Mutating a nanobody against the toxin RelE

The N-terminal methionine of the target, the addiction module toxin RelE from the Terrabacteria group, lies where the nanobody's framework meets its CDR2 and CDR3 binding loops. From there the site runs across strands and onto helices. No experiment stands behind the structures or outcomes here; all are predictions.

Target sequence: MPEFQLVPSKRFEDDFRELPKKIQSQVLKALDRIKTDPYHGQKLRGVKIGQYRYRVGDYRIRYDIERLAIYLHVVRHRSEVYRK

Starting nanobody: QVQLQESGGGLVQAGGSLRLSCAASGFTSRPLGTGWYRQAPGKEREFVAWIEFFGLTNYADSVKGRFTISRDNAKNTVYLQMNSLKPEDTAVYYCARLDPEGGLDPDYWGQGTQVTVSS

Backbone model:
Amino acid sequence: MPEFQLVPSKRFEDDFRELPKKIQSQVLKALDRIKTDPYHGQKLRGVKIGQYRYRVGDYRIRYDIERLAIYLHVVRHRSEVYRK
Amino acid sequence: QVQLQESGGGLVQAGGSLRLSCAASGFTSRPLGTGWYRQAPGKEREFVAWIEFFGLTNYADSVKGRFTISRDNAKNTVYLQMNSLKPEDTAVYYCARLDPEGGLDPDYWGQGTQVTVSS
Repeated sequence: MPEFQLVPSKRFEDDFRELPKKIQSQVLKALDRIKTDPYHGQKLRGVKIGQYRYRVGDYRIRYDIERLAIYLHVVRHRSEVYRK
Repeated sequence: QVQLQESGGGLVQAGGSLRLSCAASGFTSRPLGTGWYRQAPGKEREFVAWIEFFGLTNYADSVKGRFTISRDNAKNTVYLQMNSLKPEDTAVYYCARLDPEGGLDPDYWGQGTQVTVSS
């Protein structure tokens, strides 16, 4: 297997499916970059889940790194500050 | 009852091409990834190619530019197109699958298909 394995949550899958096609393409390119260098993303302080953030235009990918797994949690527009 | 079945192996001259198939049956969920490993006599099994949940692909350096992994989700089948084959590509090729419920190592393996590249 490749060194790092992407592990999407159900929520990430749903978020991705609802993205415009153009943004889906950009997110796939970002995921490829995250796999190549997962520590390039911005590490956020004071959070327990989704400690890494990766910018894709106006969207943000939140993920965590555990051993050789990259847990993809959400991909949201930057204006989505809060969700219940 | 779950099964991975490889096909498409055989004998080919150096510089030739082969297309391997891995058909999955009996699985109830989509895989996190499916791919290919190979093992030559007297050597350890080594990674060849991988296709992930979102369709991203990865290759061993030794096969980049010559091998292409692809997938047909409707047929639950993954393919390995092997071009510009070399004698050092000679090996048993194994299909491997990682499911969401498993660990980070492939959970399922096929029986293997022999690829022999003569000079």

In the starting design, the first running best, the binder's Tyr37, Phe47, Trp50, Leu98 and Pro106 surround target Met1. Binder Phe54 rests on a hydrophobic patch that includes target Phe12, Leu28 and Leu31, while binder Glu52 pairs with target Lys35.

Modeling suggests that with W50L and E52W, both in CDR2, the binder loses affinity for the target. Trp50 ordinarily covers target Met1 and Pro2 and hydrogen-bonds to target Gln5, while Glu52 touches target Leu6 and forms the salt bridge. The mutant cannot be placed reliably, and the cost of losing the ring cannot be separated from that of replacing the acid.

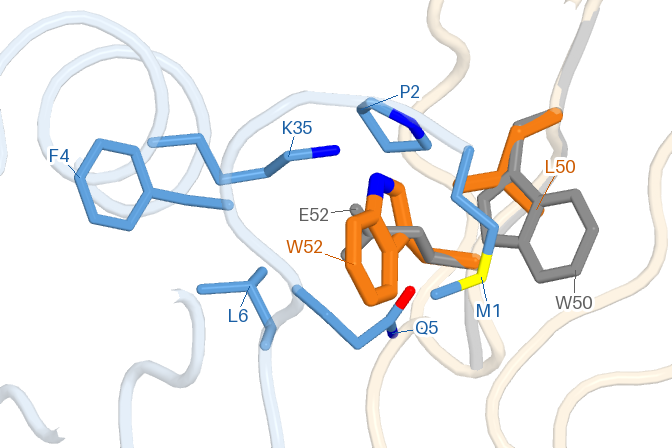
W50L and E52W overlaid on the earlier pose near target Met1, Pro2, Gln5 and Lys35, with old side chains gray, new ones orange and target residues blue. The close-ups each come from a single predicted structure, whose polar contacts are dashed; a bond that most other predictions lack is treated as absent in the text.

What N58K does, basically, is reduce predicted binding. Asn58 in CDR2 lies against target Pro2 and hydrogen-bonds to target Lys35. No dependable structure emerges for the mutant, but a charged lysine cannot accept that bond and may repel its would-be partner.

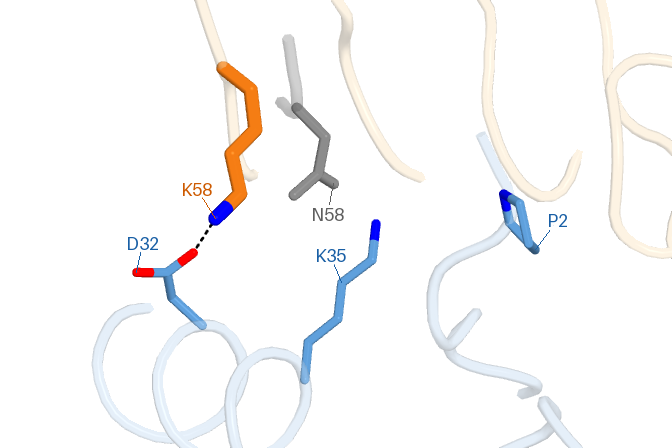
N58K beside target Pro2, Asp32 and Lys35.

In the E52D mutant, predicted recognition of the target is greatly improved over the running best. Aspartate, one methylene shorter, keeps the salt bridge to target Lys35 but no longer leans on target Leu6. Binder Phe54 trades target Phe16 for Leu6 and Leu72, and binder Leu104 reaches target Leu68. The binder also gives up Trp50's hydrogen bond and Leu98's contact with target Met1. The shorter acid plausibly lets Phe54 settle better into its patch. E52D is carried forward.

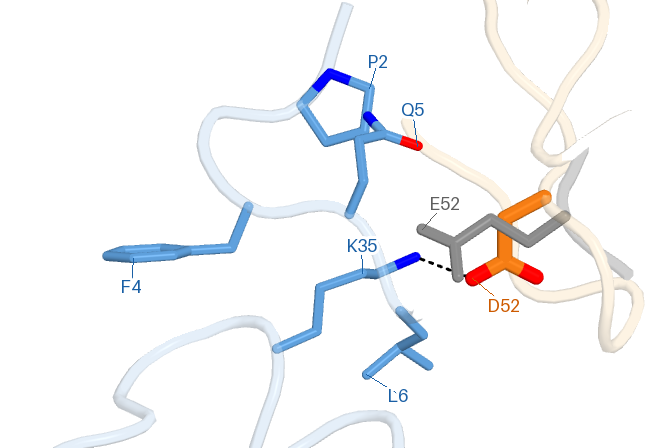
E52D with target Gln5, Leu6 and Lys35.

When D52Y and L98Y are modeled together, the complex is strongly destabilized. The pair removes the acid facing target Lys35 and enlarges the CDR3 leucine that rests on target Gln5. Lost charge or crowding could be responsible, but the mutant's position is too uncertain to tell.

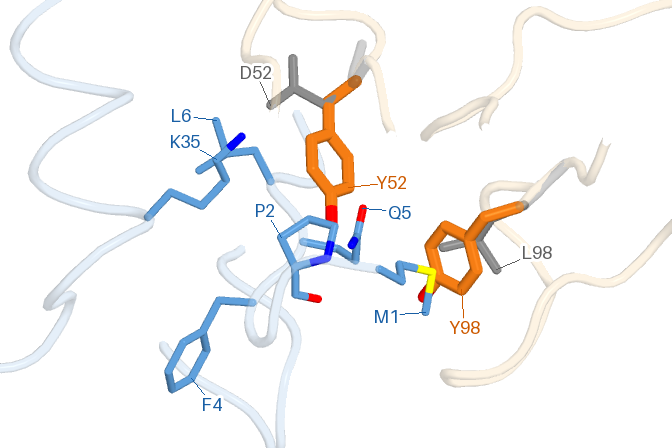
D52Y and L98Y overlaid on the earlier pose, near target Met1, Gln5 and Lys35.

Versus the running best, L104E is predicted to bind far worse. Leu104 in CDR3 sits against target Leu68 and Ala69, whose nonpolar side chains offer a carboxylate nothing in return for shedding its water. That mismatch is a likely cause, though the model finds no convincing arrangement for the mutant.

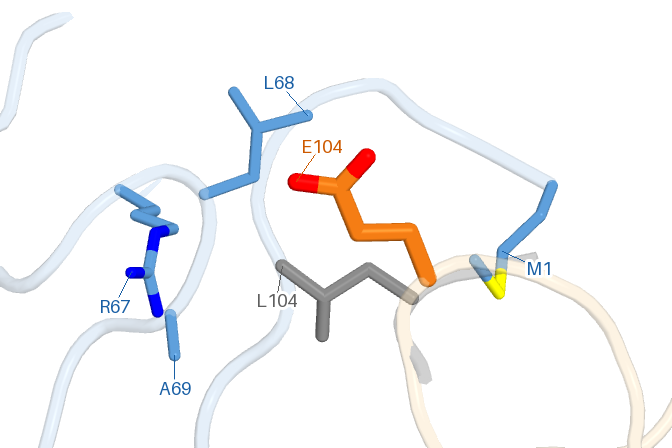
L104E next to target Arg67, Leu68 and Ala69.

A note on F53M: it seems to hurt predicted binding badly. The CDR2 phenylalanine spans target Pro8 and Glu13, whereas methionine keeps only the proline contact. A broad, rigid ring apparently covers this surface better than a flexible chain, even a hydrophobic one.

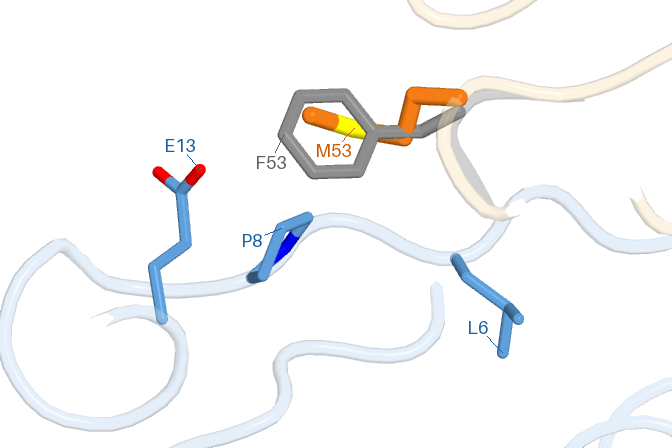
F53M with target Leu6, Pro8 and Glu13.

Modeling suggests that with D52E and D105W the binder loses much of its affinity. Glu52 still pairs with target Lys35, but binder Phe54 returns to target Phe16 and leaves Leu6 and Leu72. In CDR3, Trp105 only grazes target Met1, as the aspartate does. Undoing E52D could explain the loss, although the tryptophan's share is unknown.

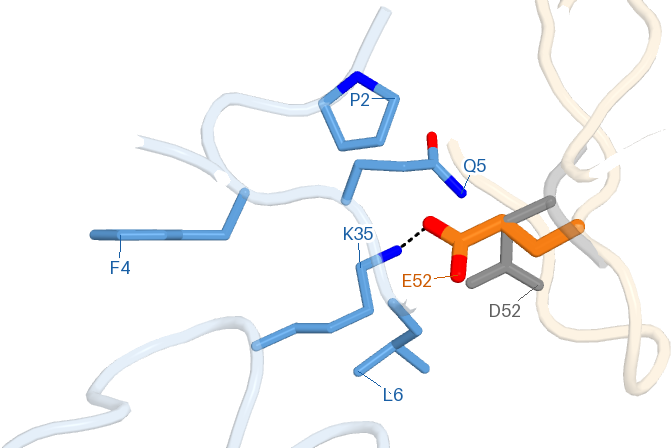
D52E near target Gln5, Leu6 and Lys35.

What L32P and D105I do together is sharply reduce computed binding. Leu32 in CDR1 rests on target Val7, while proline merely skims that strand, and Ile105 stays at the fringe of target Met1. Binder Trp50 regains its hydrogen bond to target Gln5, but binder Tyr37 loses its bond to the target's Met1 backbone. Proline may reshape CDR1, though either mutation could contribute.

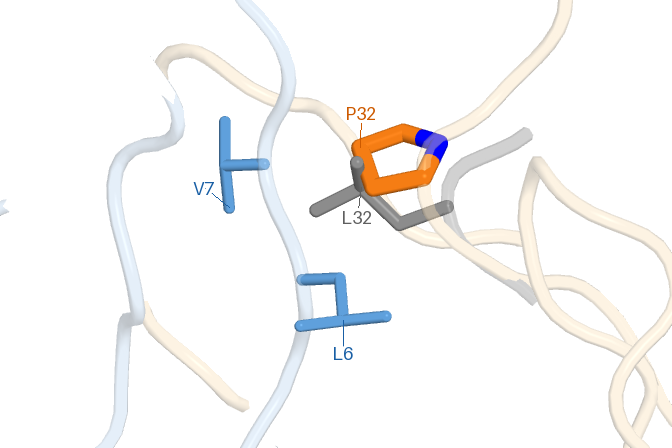
L32P beside target Leu6 and Val7.

In the mutant with P100L and G102R, predicted recognition of the target is improved over the running best. Neither original CDR3 residue holds a lasting contact. Leu100 now lies against target Val7 and binder Leu104 adds target Gln5, while Arg102 finds no steady partner. Covering the valine with an aliphatic side chain is a reasonable explanation, but replacing a proline and a glycine may also alter the loop, so the credit goes to the pair. Both join E52D in the running best.

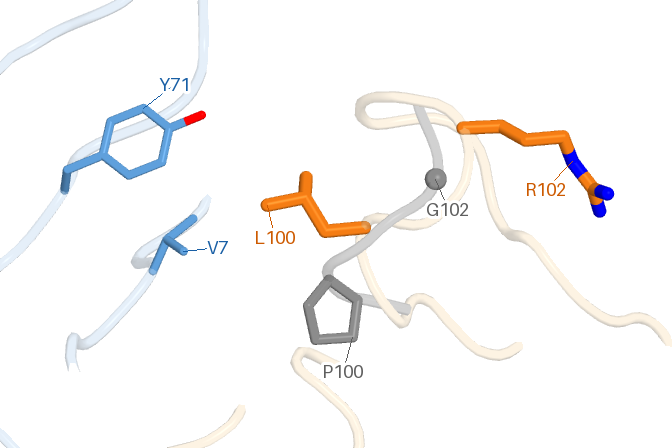
P100L and G102R with target Val7 and Tyr71.

When D52Y is modeled alone, the complex is severely destabilized. Asp52's salt bridge to target Lys35 is no longer possible, and the binder has no well-defined placement. Tyrosine here is thus damaging even without L98Y, presumably because it is both neutral and bulky.

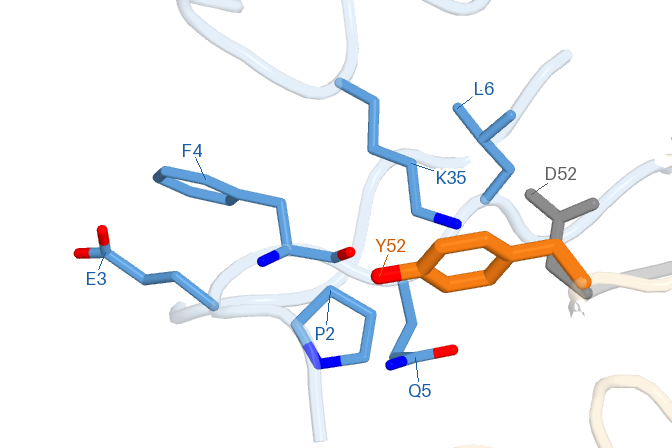
D52Y overlaid on the earlier pose, near target Phe4, Leu6 and Lys35.

Versus the running best, the mutant with L104E and P106K is expected to bind far worse. Leu104 ordinarily touches target Gln5, Leu68 and Ala69, and Pro106 lies on target Met1. Both nonpolar CDR3 residues become charged, and no trustworthy complex results. Since L104E is already harmful alone, this says little about P106K.

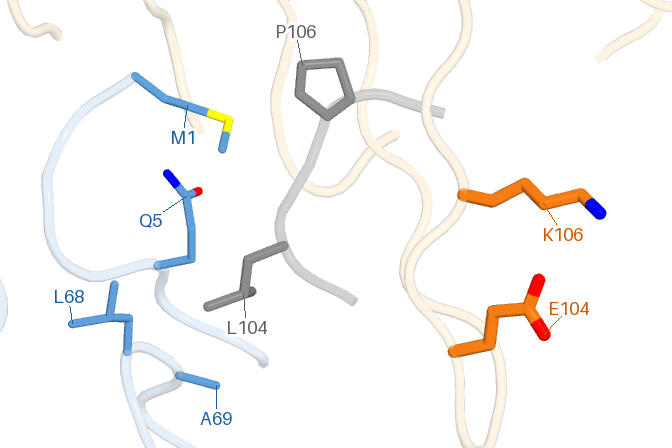
L104E and P106K overlaid on the earlier pose, with target Met1, Gln5, Leu68 and Ala69.

A note on D105Y: it seems to matter little for predicted binding. Tyrosine, like aspartate, only brushes target Met1, which suggests that this side chain lies mostly outside the interface. The running best keeps Asp105.

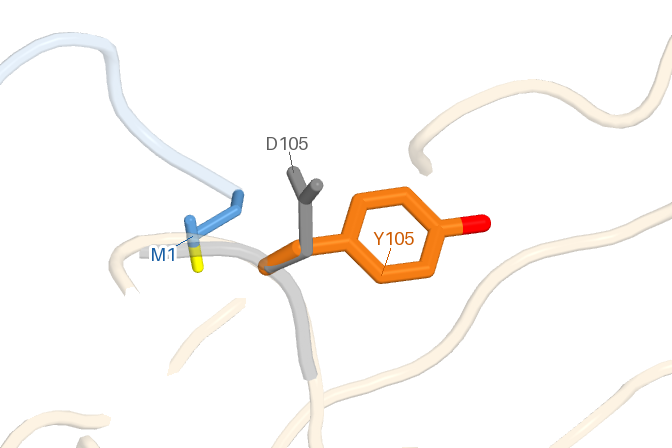
D105Y near target Met1.

Modeling suggests that with N58K, now made on the current running best, the binder loses affinity. Asparagine and lysine both touch target Pro2, and binder Leu98 even regains target Met1, so the contacts do not explain the drop. Repulsion from target Lys35 remains a possibility.

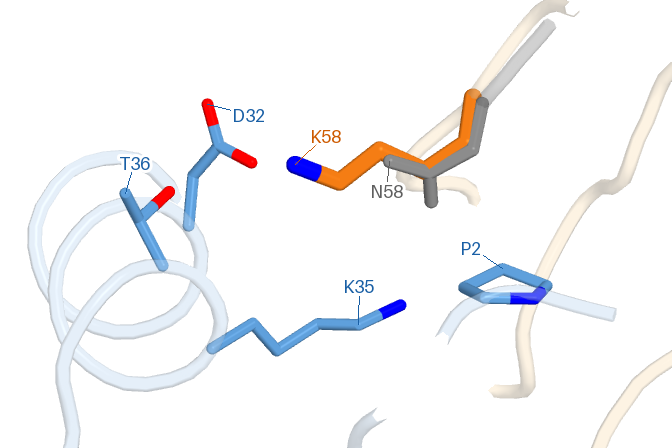
N58K with target Pro2, Asp32, Lys35 and Thr36.

What D52Q and L98Y do, basically, is cut predicted binding steeply. Glutamine can hydrogen-bond but lacks the charge that Asp52 offers target Lys35, and tyrosine adds bulk where Leu98 meets target Gln5. With no reliable structure and neither mutation tried alone, the cause stays unresolved.

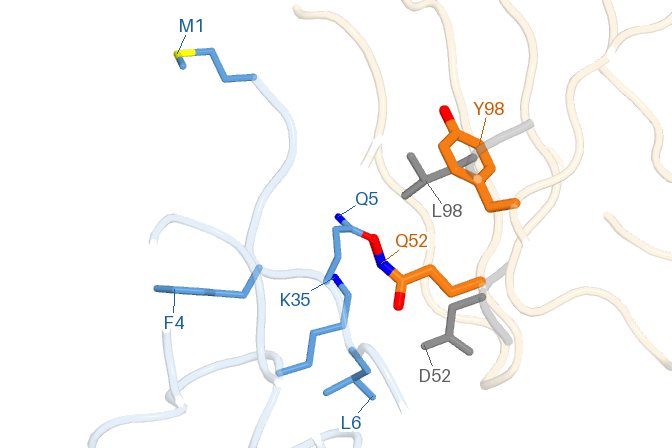
D52Q and L98Y with target Met1, Gln5, Leu6 and Lys35.

In the mutant with N58K and L98A, computed recognition of the target is much poorer than in the running best. Lys58 moves from target Pro2 to a salt bridge with target Glu3, and Ala98 loses the leucine's contact with target Gln5. The grip on the target's N-terminus also loosens: binder Tyr37 loses its backbone hydrogen bond, Phe47 leaves target Pro2 and Trp50 leaves target Met1. The new ion pair apparently cannot make up for these losses.

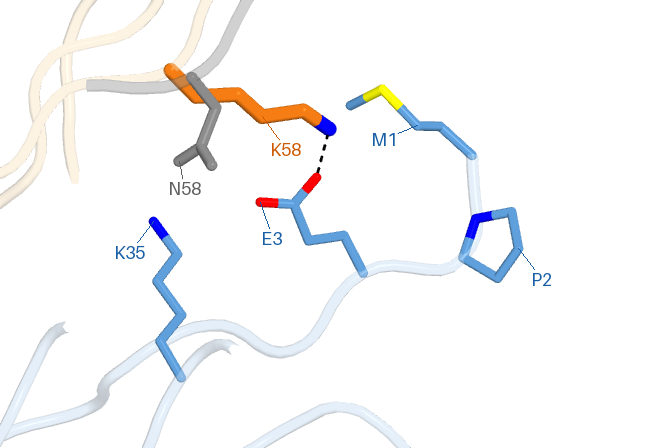
N58K near target Met1, Pro2, Glu3 and Lys35.

When F53K is modeled, the complex is heavily destabilized. Phe53 lies across target Pro8 and Glu13, and although lysine could in principle pair with that glutamate, no credible bound arrangement appears. As with methionine, the missing ring is the likely problem.

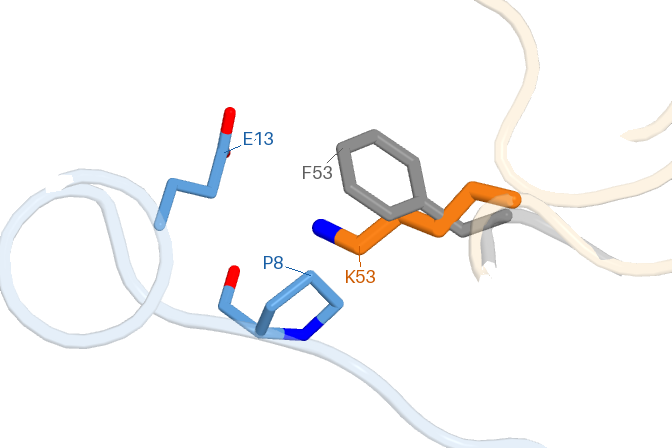
F53K overlaid on the earlier pose beside target Pro8 and Glu13.

Versus the running best, W50S with F53I is predicted to bind far worse. Serine has little surface to replace the indole over target Met1 and Pro2, and branched isoleucine lacks the flat face that Phe53 presents to target Pro8 and Glu13. Either loss could matter, and the mutant's own contacts cannot be read with confidence.

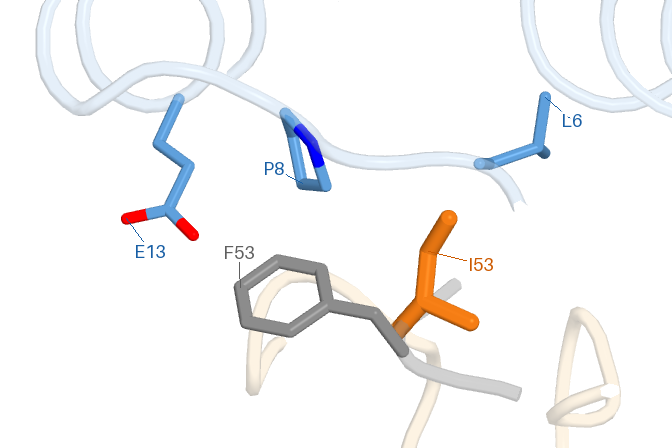
F53I with target Leu6, Pro8 and Glu13.

A note on W50D: it seems to hurt modeled binding severely. A small acid replaces the large ring against target Met1 and Pro2, and the model cannot settle on a complex. These nonpolar residues probably need broad cover, a reading that also fits the leucine and serine double mutants.

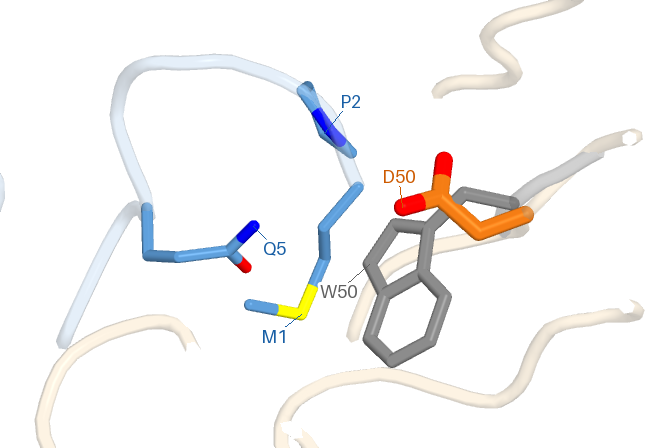
W50D overlaid on the earlier pose near target Met1, Pro2 and Gln5.

The overall best design carries E52D, P100L and G102R. It is predicted to bind far better than the start, and its interface is modeled with confidence.

Final nanobody: QVQLQESGGGLVQAGGSLRLSCAASGFTSRPLGTGWYRQAPGKEREFVAWIDFFGLTNYADSVKGRFTISRDNAKNTVYLQMNSLKPEDTAVYYCARLDLERGLDPDYWGQGTQVTVSS

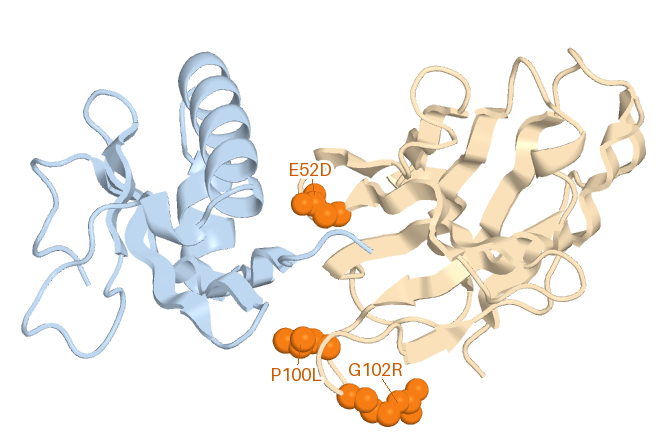
The final complex, with the target pale blue, the binder pale orange and the side chains from E52D, P100L and G102R as orange spheres.

Against this target, the predictions favor a largely hydrophobic binder surface with a short acid at position 52 facing target Lys35. Aspartate does much better there than glutamate, although both form the salt bridge. Around it they favor aromatic rings, with Trp50 over target Met1 and Pro2 and Phe53 across target Pro8 and Glu13. Binder Phe54 and Leu56 cover the helical side of the site, and binder Tyr37 and Phe47 hold the target's N-terminus, though no mutation tests these positions.

Elsewhere the favored design uses nonpolar side chains: Leu32 and Leu100 on target Val7, Leu98 on target Gln5, Leu104 on target Gln5, Leu68 and Ala69, and Pro106 on target Met1. Of these, only Leu104 is tested alone, and the gain with Leu100 is seen only alongside Arg102. Binder position 105 tolerates tyrosine. The predictions argue against lengthening or neutralizing the binder's acid at 52, removing its rings at 50 or 53, placing an acid at 104 or putting lysine in place of its Asn58.